# Shaping a nanobody against a bacterial nucleotidyltransferase domain protein

The target is a bacterial nucleotidyltransferase domain-containing protein.

Target sequence: MLSRQEVIDRLSALKPVLTENYGLMNLGLFGSYARNEQTAGSDIDLLVEIDTPDFNRLAGILIFLEEQFPVKIDLVRKRDTMREKFLTRIEKEIVYV

Starting nanobody, numbered sequentially like the target: DVQLVESGGGSVQAGGSLRLSCAASGRLGSIVVYAWFRQAPGKEREFVVAINNLSLVTSYADSVKGRFTISVDNAKDTVYLQMNSLKPEDTAVYYCAAVVYNRETGRFRMYWGLGTQVTVSS

Predicted complex (target, then binder):
């Protein structure tokens, strides 16, 4: 089971590749890993922003990250239509890399 | 919400060909990308190929370019991997995967099949 800090460190190391290859603007960790409450079955929850909305780029980010982690990735794209309740909730725990 | 079942694996001599199939079921309308991955004994799982389910744009790993071809038959909800000019280093369990998008939550997730064995003898 990966620790919270191991996930943060690996994401930070991968961010430049994601920026260069997929147009990533911002990457945040939320959910159980961000709260340090993860279990063996927990997903890594990620909030991403990209410069050009493109499902191919988002799928590419997910595919790339699934190769880098032994844990399932739950990828959420930040968009203007996101529910305000969701954004307010994760702001308390999110860790941007 | 998506189930993937691979078939078509087996043993073949180097230089031979195999065609893998992946039958998809469940909430298929939310699939954005189909992909194939593979994992050789003692190695990490690696990307092979992906296809966008709407635009049909493809992306191949360098090690398989020119030898492998992905295709989708949406009438049968089936994705294929045609593998030609097979090499012993292509020996692996091949996994079908689907990237699913949930419009309500904005979430992308991957779903995986159980895999099919491909063995290439020298």
């Amino acid at each position: 089971m990966l620790s919270r800090q191991e996930v943060i460190d690996r994401l930070s190391a991968l961010k430049p590749v994601l920026t260069e290859n997929y147009g990533l603007m911002n990457l945040g960790l939320f959910g159980s890993y961000a709260r340090n409450e993860q279990t063996a079955g927990s997903d890594i929850d990620l909030l991403v922003e990209i410069d050009t909305p493109d499902f191919n780029r988002l799928a590419g980010i997910l595919i790339f990250l699934e190769e880098q982690f032994p844990v399932k990735i739950d990828l959420v794209r930040k968009r203007d239509t996101m529910r305000e309740k969701f954004l307010t909730r994760i702001e308390k725990e999110i860790v941007y890399v | 919400d998506v189930q993937l079942v691979e078939s078509g694996g087996g043993s073949v001599q180097a230089g031979g060909s195999l065609r893998l199939s992946c039958a998809a079921s469940g909430r298929l309308g939310s699939i954005v990308v189909y992909a194939w991955f593979r994992q050789a004994p003692g190695k990490e799982r690696e990307f092979v190929v992906a296809i966008n389910n709407l635009s049909l744009v493809t992306s191949y790993a360098d090690s398989v370019k020119g030898r492998f071809t992905i295709s989708v038959d949406n009438a049968k909800d089936t994705v294929y991997l045609q593998m030609n000019s097979l090499k012993p280093e292509d020996t692996a369990v091949y996994y079908c995967a689907a990237v699913v998008y949930n419009r309500e939550t904005g979430r992308f997730r991957m779903y995986w099949g159980l895999g099919t064995q491909v063995t290439v003898s020298s």

All structures and outcomes here are computed predictions, and none has been tested at the bench.

## 1. G106->R

Does the G106->R variant gain or lose affinity for the target?

Result: It is predicted to lose affinity. In the starting design, our first baseline, G106 of CDR3 forms a backbone-to-backbone hydrogen bond with target R77. The variant cannot be placed reliably on the target, so its contacts are unknown. Arginine is bulky and restricts the backbone more than glycine, which may be awkward in this setting.

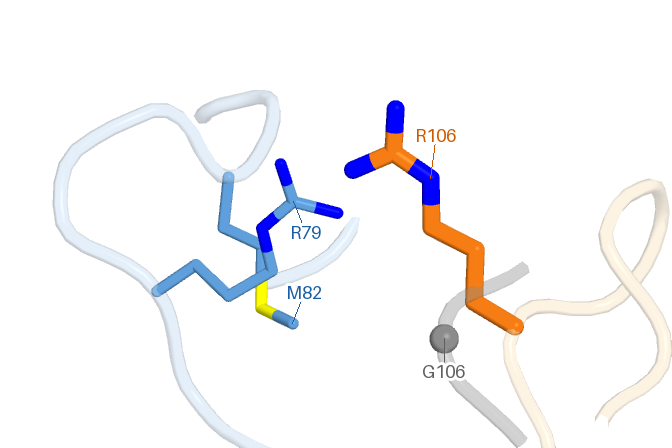
G106->R near target R79 and M82, with the old side chain gray, the new one orange and target residues blue. These views use one predicted model apiece and draw its polar contacts as dashes; some don't hold up in repeat predictions, and the text doesn't count them.

## 2. M110->L

What would you expect M110->L to do to binding strength, if anything?

Result: Probably strengthen it. Both side chains at this CDR3 position rest against target helix residues L62, I63 and E66, and both versions keep a backbone hydrogen bond to target K72.

The differences lie elsewhere. Binder V33 and L54 reach target F55, and binder R107 reaches target F30, while binder F37 and F47 lose links to target E67 and binder N52 loses its hydrogen bond to target N56. The benefit may come from this reseating. L110 enters the baseline.

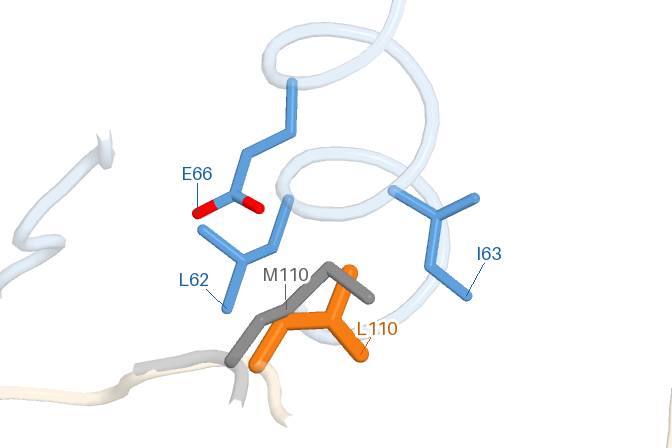
M110->L beside target L62, I63 and E66.

## 3. N52->W/V57->L/R109->I

Is N52->W/V57->L/R109->I affinity-enhancing, affinity-reducing or neutral?

Result: Strongly affinity-reducing, by prediction, with no dependable bound structure. In the baseline's CDR2, N52 touches target F55 and V57 grazes target N56. In CDR3, R109 forms salt bridges with target D43 and D74. Isoleucine cannot pair with those acids, which makes it a suspect, but the simultaneous replacements share the blame. The baseline stands.

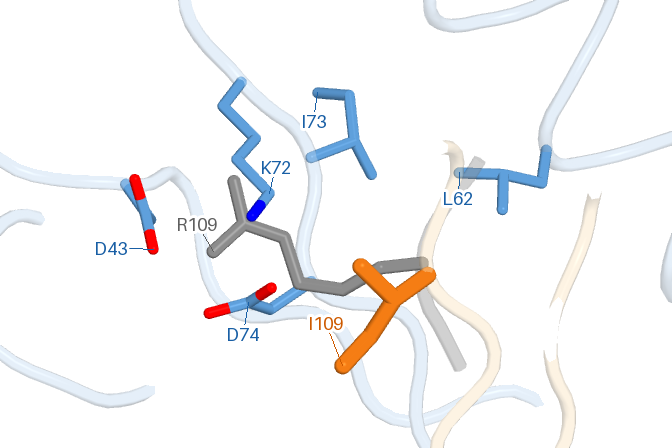
R109->I among target D43, L62, K72, I73 and D74.

## 4. I31->N

Which way does affinity move with I31->N?

Result: Upward, in the prediction. I31 in CDR1 has no lasting contact with the target, whereas N31 lies against target F55. Binder N52 recovers its hydrogen bond to target N56, and binder F37 returns to target E67, though binder V32 and L54 let go of target F55.

A polar amide may suit this spot because it can lean on an aromatic ring while remaining comfortable in water. N31 is carried forward.

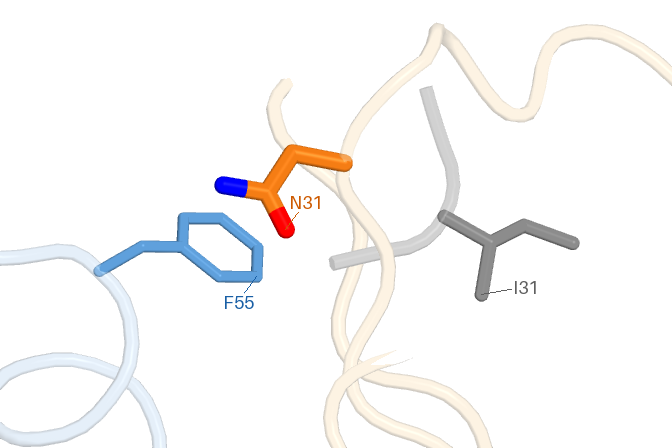
I31->N beside target F55, with the old binder laid onto the new pose.

## 5. Y101->M

Is binding preserved in the Y101->M variant?

Result: No, predicted binding is greatly reduced. Y101 in CDR3 only brushes target F55 and R79, and methionine actually makes firmer contact with that phenylalanine, so the contacts do not explain the loss. Perhaps the tyrosine ring helps hold the loop in shape. Y101 stays.

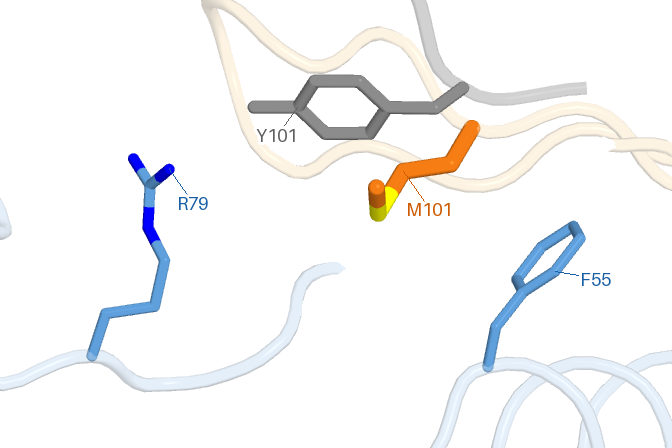
Y101->M near target F55 and R79.

## 6. V33->I

How is binding affected by V33->I?

Result: Negatively, according to the prediction. V33 in CDR1 fits against target F55 and A59, but isoleucine keeps only the first of these. Binder N52 also parts from target N56, and binder F37 from target E67. The space seems tight enough that an extra carbon nudges the binder off the helix. V33 stays.

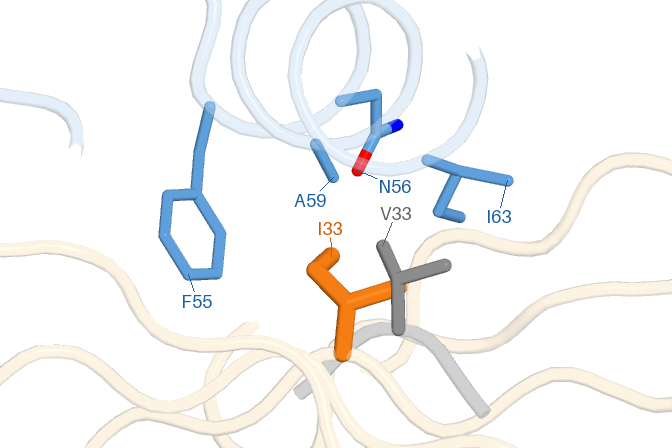
V33->I among target F55, N56, A59 and I63.

## 7. F108->W

Does the F108->W variant gain or lose affinity?

Result: It is predicted to gain affinity. Like phenylalanine, tryptophan at this CDR3 position nestles against target F55, L58 and L75, and the backbone hydrogen bond with target L75 survives. Binder Y101 now settles against target F55 too. The larger ring system probably covers this hydrophobic patch more fully. W108 joins the baseline.

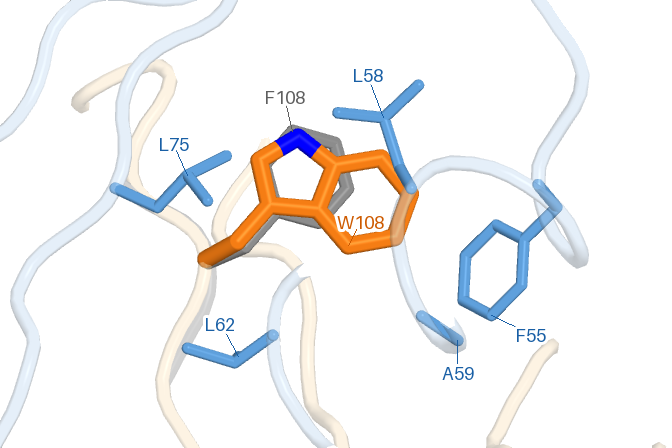
F108->W among target F55, L58, A59, L62 and L75.

## 8. V57->S

What would you expect V57->S to do to binding strength?

Result: Probably weaken it a great deal. Either side chain at this CDR2 position merely skims target N56, and the losses appear elsewhere. Framework residues F37 and F47 lose their links to target E67, and binder V99 leaves target L62. Valine favors extended backbone shapes, so it may support the binder's own structure in a way serine does not. V57 stays.

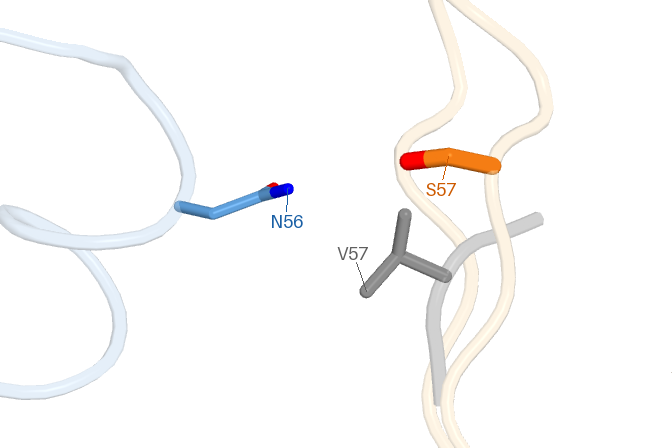
V57->S near target N56.

## 9. G106->R

On the current baseline, is G106->R affinity-enhancing, affinity-reducing or neutral?

Result: Affinity-reducing, as modelled. Glycine now lies loosely beside target L75, V76, R77 and R79, while arginine makes only glancing contact with target L75, V76 and M82. It finds no acidic partner to offset its bulk, though such faint contacts do not fully explain the decline. The baseline is unchanged.

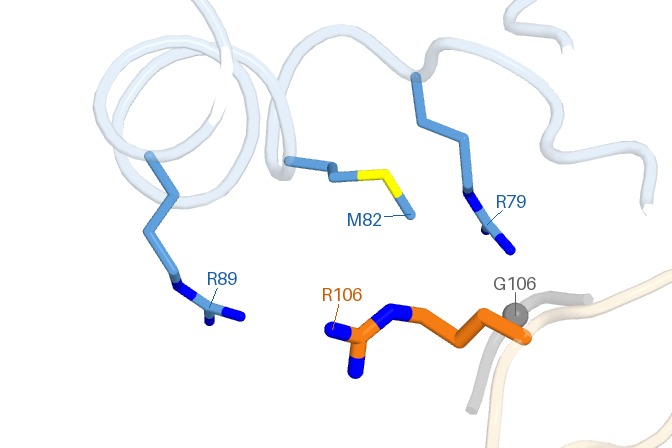
G106->R near target R79, M82 and R89.

## 10. A35->M/W108->Y/R109->N

Which way does affinity move with A35->M/W108->Y/R109->N?

Result: Sharply downward, in the prediction. M35 in CDR1 presses on target I63, which alanine hardly reached. Y108 keeps tryptophan's contacts and adds a hydrogen bond to target R79. N109 hydrogen-bonds to target D74 but gives up arginine's salt bridge to target D43.

Binder F37 and F47 also lose hold of target E67. The new contacts apparently fail to cover these costs, although this variant cannot apportion them. None of the replacements is kept.

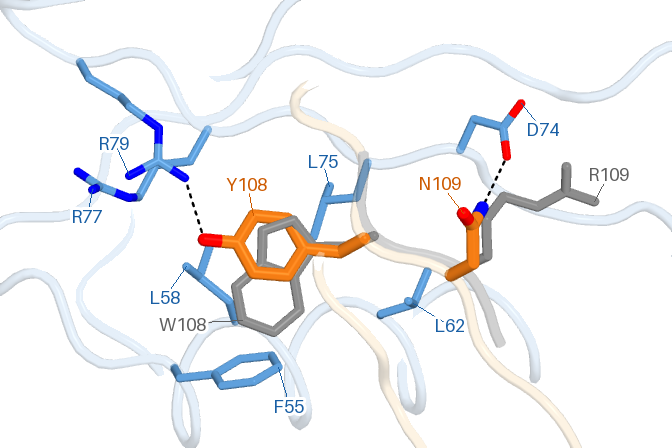
W108->Y/R109->N with target F55, L58, L62, D74, L75, R77 and R79.

## 11. R109->N

Is binding preserved with R109->N alone?

Result: No, it is predicted to fall steeply, and the complex becomes too uncertain to inspect. Baseline R109 pairs with target D43 and lies along target D74. Asparagine is shorter and uncharged, so this acidic patch probably needs arginine's reach, its charge or both. This replacement could by itself account for the previous variant's decline. R109 stays.

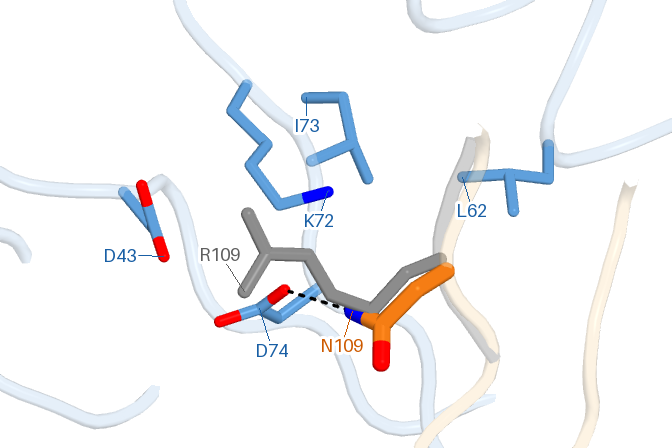
R109->N among target D43, L62, K72, I73 and D74.

## 12. V32->M

How is binding affected by V32->M?

Result: It isn't, really, as far as the prediction shows. Valine and methionine at this CDR1 position both just brush target F55. Binder Y101 loses its contact with that ring, at no evident cost. The baseline keeps V32.

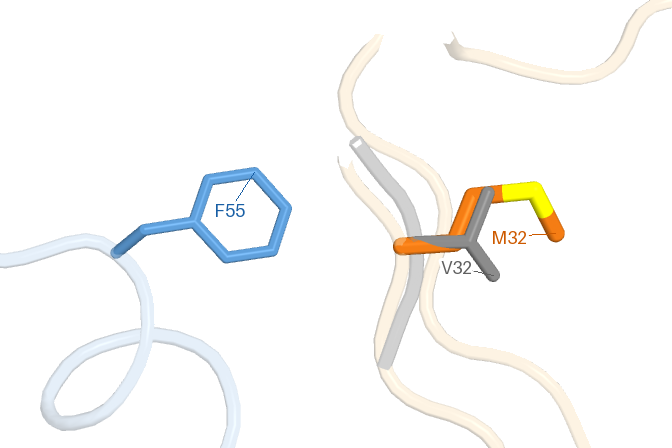
V32->M near target F55.

## 13. N31->V/S55->Q/L110->E

Does the N31->V/S55->Q/L110->E variant gain or lose affinity?

Result: It is predicted to lose a great deal, and no trustworthy binding arrangement emerges. In the baseline, binder N31 touches target F55, and binder S55 in CDR2 grazes target N56. Binder L110 sits against target L62, I63 and E66, where glutamate would face both hydrophobic side chains and a like charge. That is a plausible culprit, but it is not isolated here. The baseline holds.

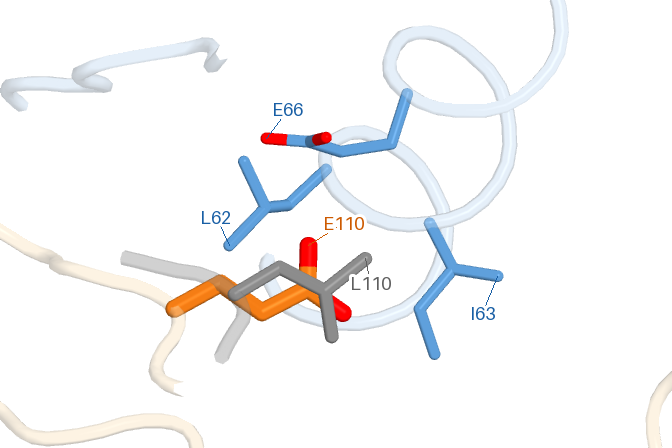
L110->E beside target L62, I63 and E66.

## 14. V32->I

What would you expect V32->I to do to binding strength?

Result: Probably nothing. Isoleucine skims target F55 just as valine does, and the other contacts are unchanged. Together with the methionine variant, this suggests a peripheral position that tolerates larger hydrophobic residues without rewarding them. V32 remains.

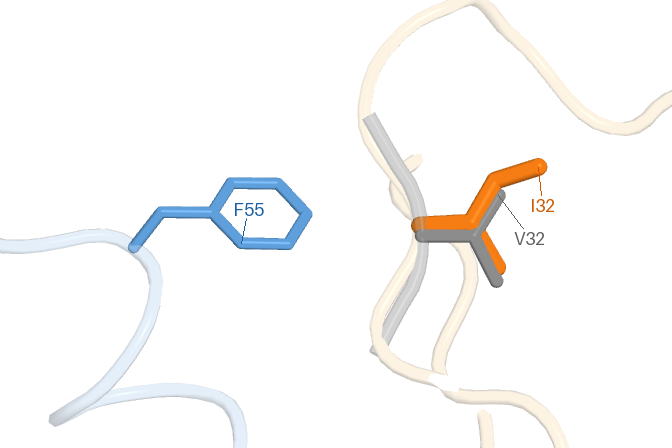
V32->I near target F55.

## 15. N52->W/V99->A/R107->F

Is N52->W/V99->A/R107->F affinity-enhancing, affinity-reducing or neutral?

Result: Severely affinity-reducing, by prediction, leaving no credible model of the complex. Binder N52 normally hydrogen-bonds to target N56. In CDR3, V99 covers target A59, L62 and I63, and R107 forms salt bridges with target D45 and D74. The replacements remove an amide, shrink a hydrophobic contact and erase a charge, and any of these could matter. All are discarded.

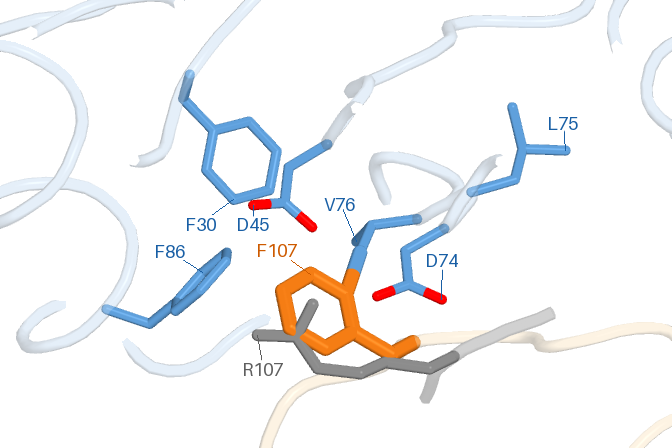
R107->F among target F30, D45, D74, L75, V76 and F86.

## 16. S55->D/G106->R/L110->M

Which way does affinity move with S55->D/G106->R/L110->M?

Result: Upward, as computed. Binder D55 hydrogen-bonds to target N56, which serine scarcely reached. R106 only brushes target L75 and V76. M110 retains leucine's contacts with target L62, I63 and E66, but the backbone hydrogen bond to target K72 is lost.

The aspartate's new bond is an appealing explanation, but it is never tested alone. G106->R by itself was unfavorable on this same baseline, and leucine earlier beat methionine, so context evidently matters. The whole set becomes the new baseline.

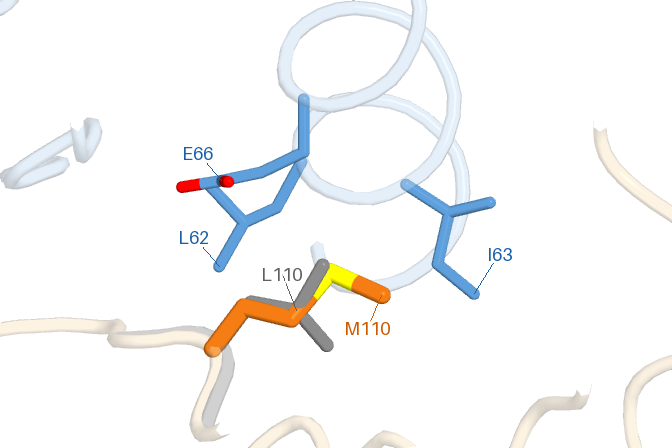
L110->M beside target L62, I63 and E66.

## 17. N31->L/D55->E/R106->Y

Is binding preserved in the N31->L/D55->E/R106->Y variant?

Result: No, it is predicted to be much weaker. Binder L31 still touches target F55, and Y106 gains contact with target M82 and F86. Binder M110 regains the backbone bond to target K72, and binder R109 is no longer close to that lysine's like charge.

Against these apparent gains, binder E55 loses aspartate's hydrogen bond to target N56, perhaps because it is too long. That loss may contribute, but the replacements cannot be separated. The baseline stands.

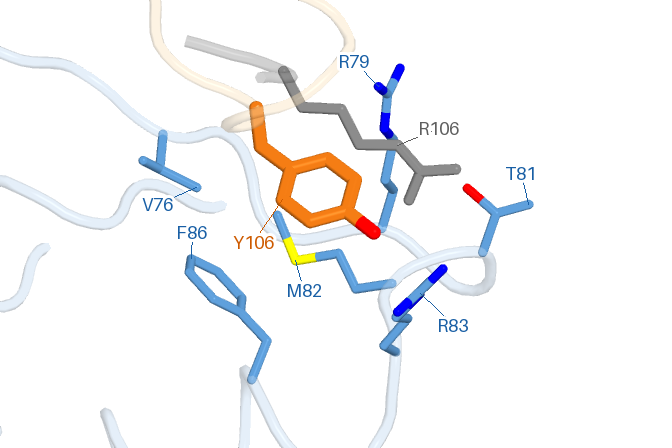
R106->Y among target V76, R79, T81, M82, R83 and F86.

## The best design

The best design is variant 16, which carries I31->N/S55->D/G106->R/F108->W relative to the start, with methionine back at position 110. Its predicted binding is far better than the starting nanobody's, and its interface is modelled with confidence.

Final sequence: DVQLVESGGGSVQAGGSLRLSCAASGRLGSNVVYAWFRQAPGKEREFVVAINNLDLVTSYADSVKGRFTISVDNAKDTVYLQMNSLKPEDTAVYYCAAVVYNRETRRWRMYWGLGTQVTVSS

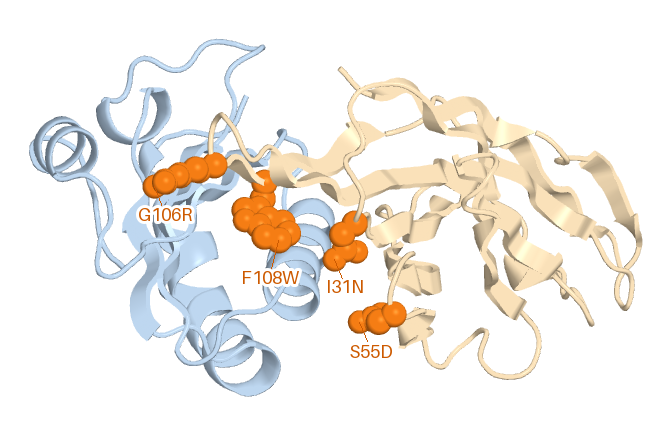
The whole final complex, with the target pale blue, the binder pale orange and side chains that differ from the start as orange spheres.

## What this target wants

The predictions favor hydrophobic cover for the target's helical face. Binder position 108 benefits from a large aromatic, tryptophan, against target F55, L58 and L75. Binder V33, V99 and methionine or leucine at 110 cover the stretch from target F55 to E66, while framework F37 and F47 meet target I63 and E67.

The target's acidic patch of D43, D45 and D74 is matched by binder R107 and R109, with the direct evidence strongest for R109. Short polar side chains appear to suit the rest: binder N31 beside target F55, and binder N52 and D55 hydrogen-bonding to target N56.

In the binder, the predictions argue against removing the charge at 109, enlarging V33, or trading Y101 for methionine or V57 for serine. Glutamate at 110 and tryptophan at 52 are suspect, though seen only in combinations, and arginine at 106 is unfavorable on its own. Position 32 has room for modest hydrophobic changes, with little expected in return.